Engineer: What is the target?

Analyst: It is a DUF1257 domain-containing protein from Synechocystis, and the sequence may cover just one domain.

Engineer: Here is the target: MSHFSTLRTKITNAEVLTSSLNDLGITTKTEADVRGYNGQRIRADIVAVLDGDYDLGWSRNGDGSFDLIADLWGVAKKHNQTELINSINQKYAVNQTLAEVKQRGLQNANVKLVVH

And the starting design, an 88-residue minibinder: QENRENLVILVFEVEEEDLPLAEEFLERLAREFPDVAFIVRLKGEPGRGIAFFRDNGEVVRSEYARLPSGRVISSNPRGKELFERVLQ

Predicted structure:
């Protein structure tokens, strides 16, 4: 039995997810293996390649959303995994919002980001 | 409530004719993105606004104004905090 966890997310846009990871300085791969405990690997659609021996992965479900797939205990060895995942989700939300603003006819709005 | 170091606030400054559309849009986005607070205000009126954010699993709409004295009034205490961060 693997140590991989699968967590549902509200992420639906692969390009926005990839660009959000890149904005955070995280190397990405597509259709690649996620590294886990004891050399275990599981295939994912998008992989965030992290320092250390463990990665984060995302795979699209039949409903169009992505699941997060990772050995989170392994990721936690070198990262604050909760903070990392939260940062990824926040960056995605900002970037997806900006993309939707253009689609919804609010392209003339001034949009400002305030981070604490 | 939990203290978050990376709380994100997006502020939309819109023309008056776009305000109803922006309110509808930001309310929906607040349901989708619970870690983001959304504020809309009219261009040229930075001391008044409407915030949409998730609180206890529900999307809250909170109106704010900065009085001439500099004091911020709000229909919601958490919304007041958001507006104060945006105004300084």
């Amino acid at each position: 039995m693997s140590h991989f966890s699968t967590l549902r997310t509200k992420i639906t846009n692969a390009e926005v997810l990839t660009s959000s990871l890149n904005d955070l300085g995280i190397t990405t791969k597509t259709e690649a293996d996620v590294r886990g405990y004891n050399g275990q690997r599981i295939r994912a659609d998008i992989v965030a390649v992290l320092d250390g021996d463990y990665d984060l992965g995302w795979s699209r479900n039949g409903d169009g959303s992505f699941d997060l797939i990772a050995d989170l205990w392994g990721v936690a060895k070198k990262h604050n995994q909760t903070e990392l995942i939260n940062s990824i989700n926040q960056k995605y939300a900002v970037n997806q919002t900006l993309a939707e603003v253009k689609q919804r006819g609010l392209q003339n709005a001034n949009v400002k980001l305030v981070v604490h | 409530q939990e203290n978050r170091e990376n709380l994100v606030i997006l502020v939309f400054e819109v023309e008056e004719e776009d305000l109803p559309l922006a309110e509808e849009f930001l309310e929906r986005l607040a349901r989708e993105f619970p870690d983001v607070a959304f504020i809309v205000r009219l261009k040229g009126e930075p001391g008044r606004g409407i915030a949409f954010f998730r609180d206890n699993g529900e999307v809250v709409r909170s109106e704010y104004a900065r009085l001439p004295s500099g004091r911020v009034i709000s229909s919601n205490p958490r919304g007041k905090e958001l507006f104060e961060r945006v105004l300084q």

Where is the site?

Analyst: It spans a target helix from N86 to R104, the loop carrying L106, and a strand from N110 to the terminal H116. The binder's first strand pairs with that strand through backbone hydrogen bonds, while its first helix lies against the target's helix and loop. All structures and outcomes here come from computation, not from measured affinities.

Engineer: The first mutant puts L7→V, E13→A and L21→S into the binder. What happens?

Analyst: Predicted binding is reduced, and the model finds no reliable placement for the binder. L7 and E13 pair with the target's strand, E13 forms a salt bridge with its K112, and L21 rests on its L106. Shrinking these side chains may remove too much support, but their effects cannot be separated. The start remains the working design.

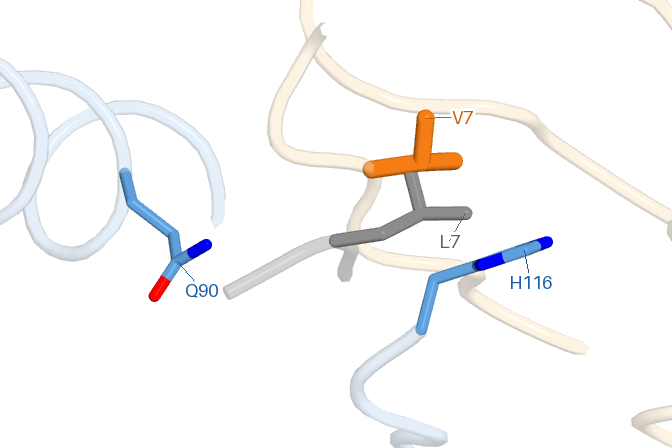
L7→V near target Q90 and H116, with the old side chain gray, the new one orange and target residues blue. Only one of the repeated predictions is pictured each time, with dashes for its possible hydrogen bonds; the text goes by what most predictions agree on, which may be fewer bonds.

Engineer: What about I73→T, in the binder's fifth strand?

Analyst: Predicted binding is essentially unchanged. Neither side chain makes steady contact with the target, which probably explains the indifference. I73 stays.

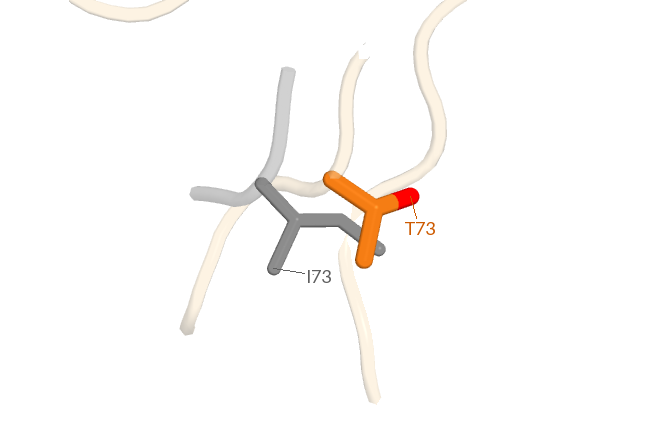
I73→T, with no target residue near enough to draw.

Engineer: And N6→G, in the loop before the first strand?

Analyst: The modelled interaction is about as strong as before. The hydrogen bond to target Q90 comes from the backbone, so glycine keeps it. An added backbone bond to target H116 brings no evident benefit, and N6 stays.

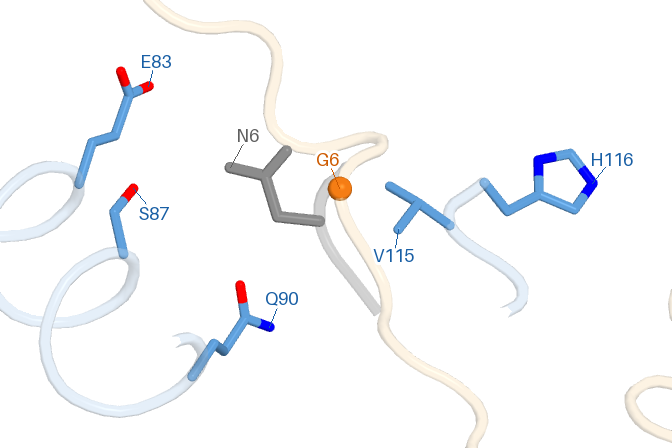
N6→G near target Q90 and H116.

Engineer: How do L7→N and F33→H fare together?

Analyst: This mutant is a poorer predicted binder. Position 7 loses its backbone bond to target H116. In the loop after the binder's first helix, F33 packs against target Y92, A93 and Q96, whereas the more polar histidine only grazes that helix. Either loss could matter, and the pair is dropped.

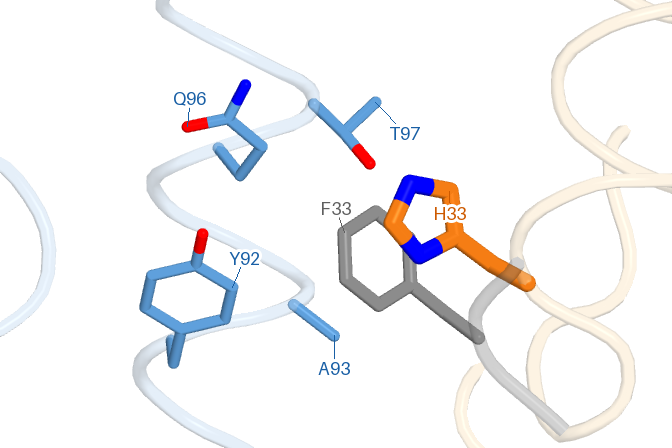
F33→H beside target Y92, A93, Q96 and T97.

Engineer: What does F33→L do alone?

Analyst: It leaves predicted binding about the same. Leucine holds on to target Q96 but gives up Y92 and A93. Binder V36 now meets A93 and P34 meets target K10, which may compensate. The working design keeps F33.

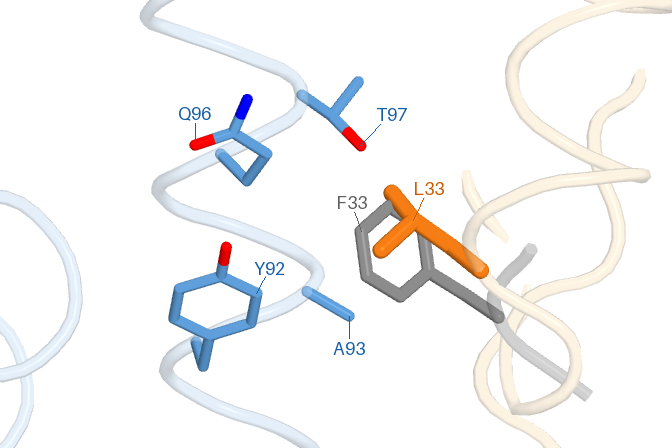
F33→L facing target Y92, A93 and Q96.

Engineer: Next come N6→F, L7→N and F83→K.

Analyst: Predicted binding is improved, and this becomes the working design. F6 loses the bond to target Q90 and only brushes H116, N7 retains the backbone bond to H116, and position 83, in the second helix, has no steady target contact either way. Binder E13 gains packing against target K112, but these contacts do not reveal which replacement helps.

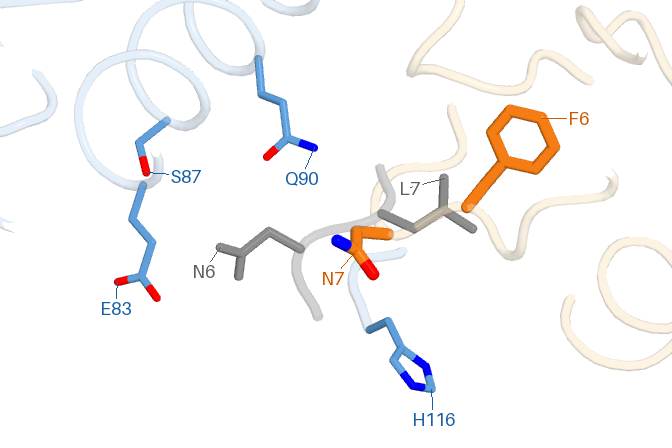
L7→N and N6→F near target Q90 and H116.

Engineer: On that background, what about A22→M with F33→V?

Analyst: The modelled interaction gets much weaker, so neither is kept. In the first helix, methionine reaches target V101 as well as L106, while valine at 33 touches only A93. Binder L10 loses target T97 and F12 loses V101, suggesting that the longer methionine, the shorter valine or both disturb the central packing.

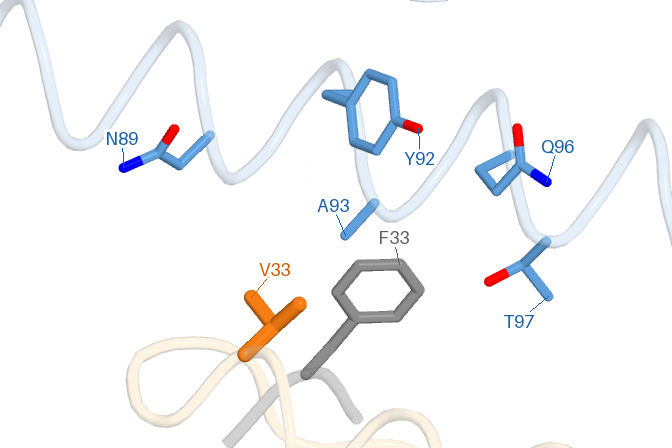
F33→V opposite target Y92, A93 and Q96.

Engineer: And E13→F with A22→G?

Analyst: That pair is predicted to weaken binding greatly and is discarded. Phenylalanine keeps the backbone bond to target N110 and packs against N110 and K112, but cannot form the salt bridge. Glycine has almost no contact with target L106 and may also loosen the binder's helix.

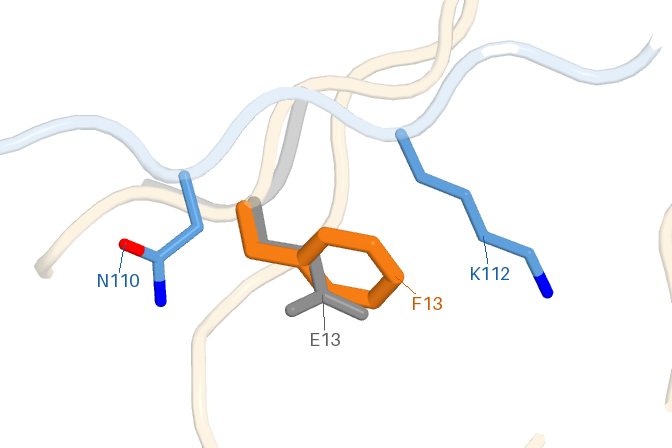
E13→F beside target N110 and K112.

Engineer: What comes of D35→L, in the loop after the first helix?

Analyst: It gives a better predicted binder and joins the working design. Aspartate has no steady target contact, whereas leucine packs against target N86 and Q90 and its backbone hydrogen-bonds to Q90. As the sole replacement, it earns the credit. Even polar side chains have carbon stems, and leucine plausibly covers these without the cost of stripping water from a charge.

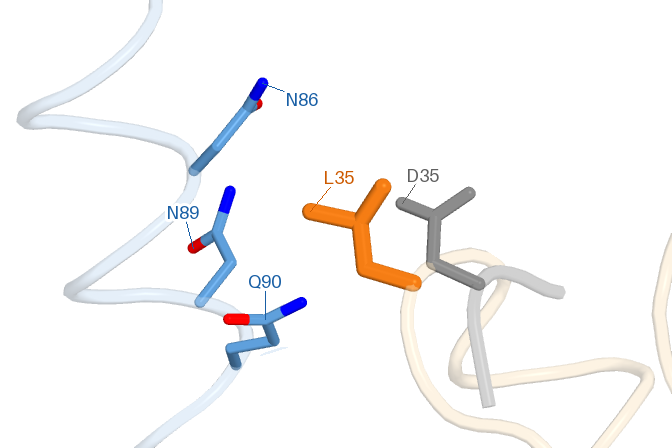
D35→L next to target N86, N89 and Q90.

Engineer: Now take N7→R, F33→H and I73→V.

Analyst: Predicted binding is reduced, so all are set aside. Arginine trades the hydrogen bond that N7 now makes to target Q90 for packing there and a salt bridge with target E83. Histidine keeps the partners of F33, and position 73 stays out of contact. The contacts offer no clear explanation.

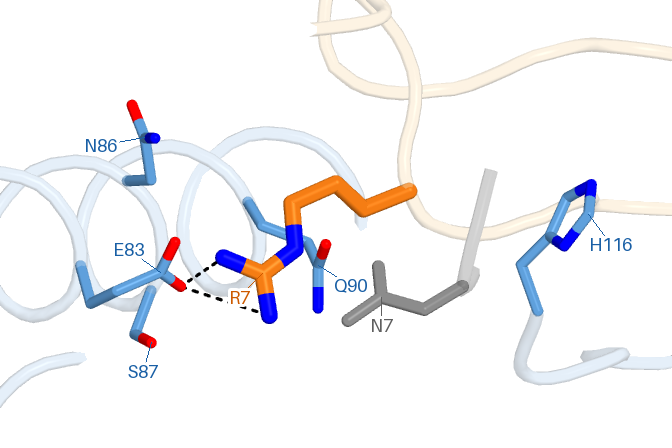
N7→R near target E83, Q90 and H116.

Engineer: What about I9→L, F33→L and L35→F?

Analyst: This is a far poorer predicted binder, and it is not retained. L9 still pairs with and packs against target V114, and L33 keeps the partners of F33. F35 moves from target N86 to N89 and loses the backbone bond to Q90, while binder L10 loses target V94. Since F33→L is neutral in the starting design, suspicion leans toward the other replacements.

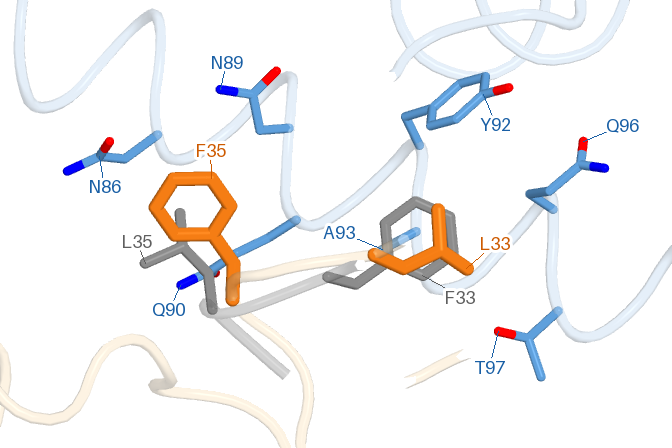
F33→L and L35→F along the target helix from N86 to T97.

Engineer: And L10→S alone, in the first strand?

Analyst: Predicted binding is sharply reduced, with no dependable bound arrangement. Leucine sits among target V94, T97 and L113, where helix meets strand. Small, polar serine would probably leave that largely hydrophobic space unfilled. L10 stays.

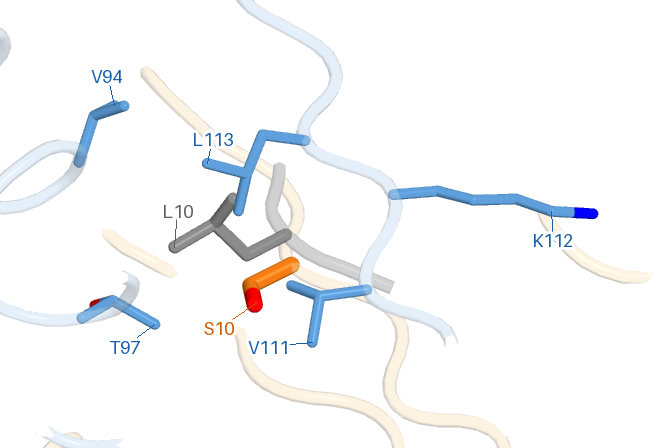
L10→S among target V94, T97 and L113.

Engineer: How about E2→Q, E13→Q and L21→V?

Analyst: The modelled interaction gets weaker, and the working design stands. Position 2 has no steady contact, and V21 still meets target L106. Neutral Q13 keeps the backbone bond to target N110 but loses both the packing and the salt bridge with K112. That is the likeliest cause, though it is not isolated.

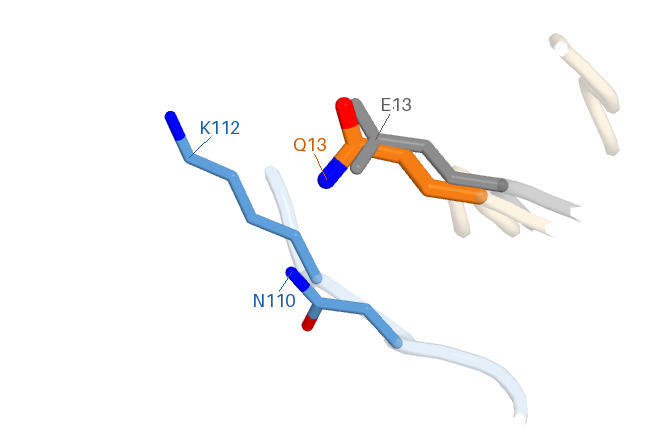
E13→Q near target N110 and K112.

Engineer: Then R4→Y, F12→A and R28→Q?

Analyst: Together they are predicted to weaken binding substantially, and none is kept. The F12 ring packs against target T97, V101 and V111, while alanine merely skims N110. Position 4 stays out of contact, and Q28 removes a positive charge near target R104. Any relief from that repulsion seems outweighed by losing the ring.

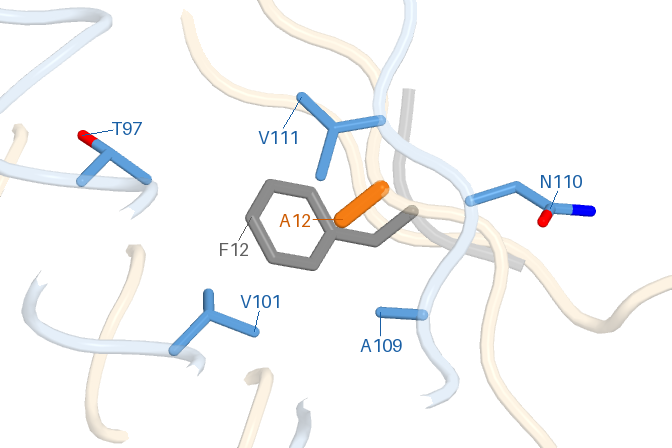
F12→A facing target T97, V101 and V111.

Engineer: What do L29→K and R85→M do?

Analyst: Predicted binding is greatly improved, and both enter the working design. From the first helix, lysine preserves leucine's packing against target T97 and adds a salt bridge with E100, so both its carbon chain and its charged tip suit the spot. Methionine, in the second helix, packs against target H116 as arginine does. Binder N7 and F38 also gain packing with H116 and T97, respectively. The salt bridge is an attractive explanation, but neither replacement is tested alone.

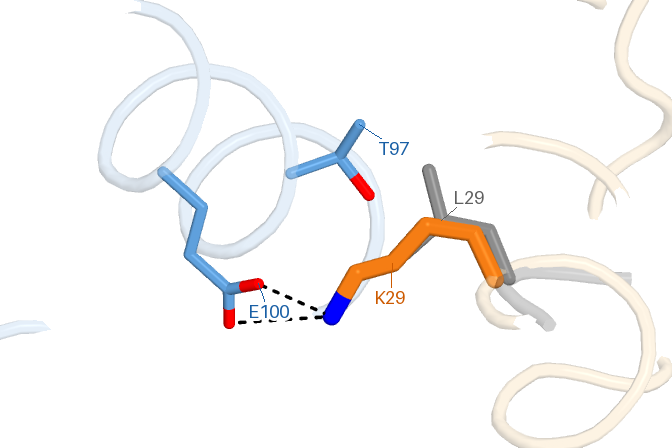
L29→K beside target T97 and E100.

Engineer: Next are E32→D, F33→V and V36→L.

Analyst: The result is a poorer predicted binder, which is set aside. D32 is no longer close to the like-charged target E100, but V33 scarcely reaches A93. L36 shifts from target Q90 to A93 and V94, while binder L10 loses V94 and F12 loses T97. The reshaped loop may displace these central contacts.

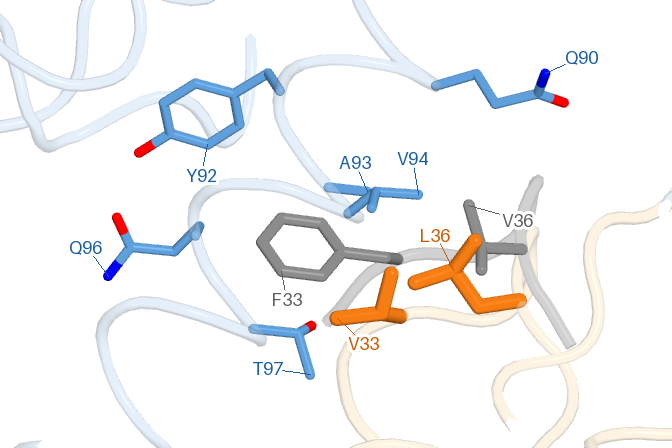
V36→L and F33→V near target Q90, A93 and V94.

Engineer: And L10→E, V11→E and M85→H?

Analyst: The modelled interaction gets far weaker, with no trustworthy placement, so none carries forward. E10 would push a charge toward target V94 and L113, consistent with the serine result. Replacing V11, which pairs with target K112, or M85, which packs against H116, may add to the damage.

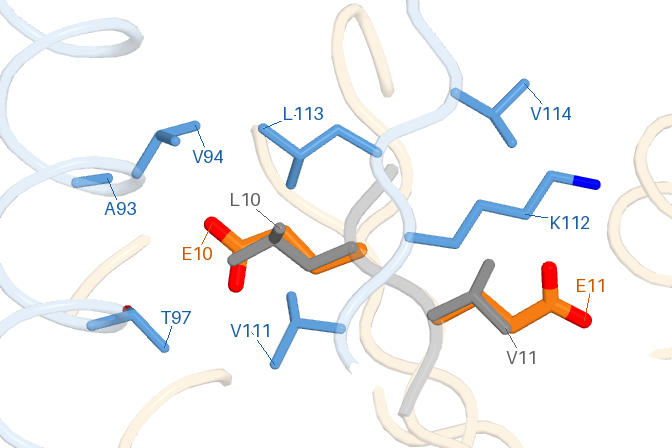
L10→E and V11→E near target V94, T97, K112 and L113.

Engineer: What about N7→H, V11→D and A22→V?

Analyst: Predicted binding is markedly reduced, and these are dropped too. H7 keeps its backbone bond to target H116 but loses the packing there and the bond to Q90. V22 hardly reaches target L106. D11 still pairs with target K112, yet binder E13 loses its salt bridge to that lysine. Aspartate generally suits strands poorly, which may contribute.

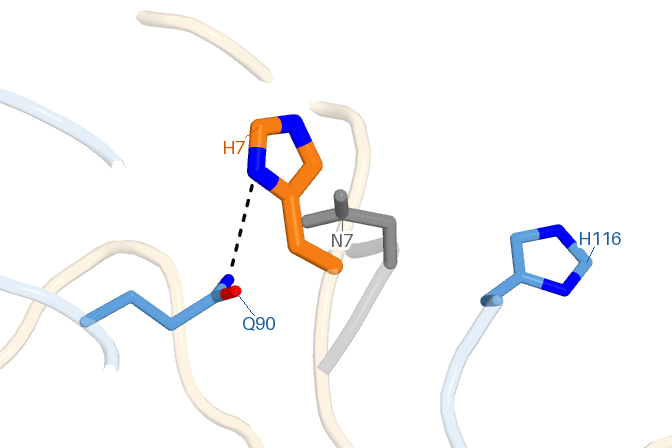
N7→H near target Q90 and H116.

Engineer: How do I9→L and F33→K fare?

Analyst: They make a much poorer predicted binder and are not adopted. L9 retains its contacts with target V114, while K33 keeps A93 and Q96 but loses Y92. Binder N7 also loses its bond to target Q90, and F12 its packing on T97. Both mutants containing I9→L fall steeply, perhaps because branched isoleucine better supports a strand, but each also carries other replacements.

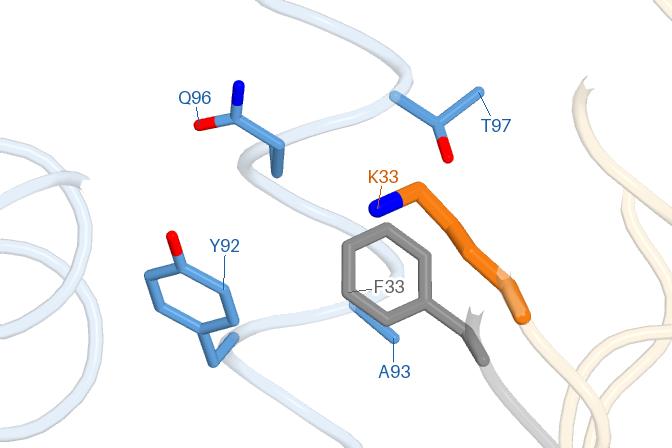
F33→K opposite target Y92, A93 and Q96.

Engineer: Which design is best overall?

Analyst: The one carrying N6→F, L7→N, L29→K, D35→L, F83→K and R85→M. It is a far better predicted binder than the start, with a confidently modelled interface.

Its sequence is: QENREFNVILVFEVEEEDLPLAEEFLERKAREFPLVAFIVRLKGEPGRGIAFFRDNGEVVRSEYARLPSGRVISSNPRGKELKEMVLQ

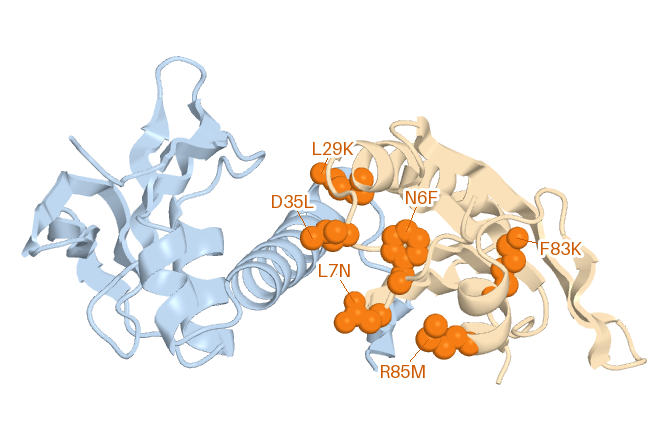
The final complex, with the target pale blue, the binder pale orange and side chains that differ from the start as orange spheres.

Engineer: So what does this target want from a binder?

Analyst: The predictions favor a strand whose backbone at positions 7, 9, 11 and 13 pairs with target H116, V114, K112 and N110. Large hydrophobic side chains, binder L10 and F12, fill the space between the target's helix and strand, while L21, A22 and F25 cover target L106. Around that core, they favor leucine at 35 against target N86 and Q90, and probably glutamate at 13 for K112 and lysine at 29 for E100. Phenylalanine suits position 33, though leucine is tolerated in the starting design.

The clearest thing to avoid is a small polar residue at 10. With less certainty, because the replacements come in groups, the predictions also disfavor acids at 10 or 11, leucine at 9, shrinking F12, neutralizing E13, changing A22, and valine, histidine or lysine at 33.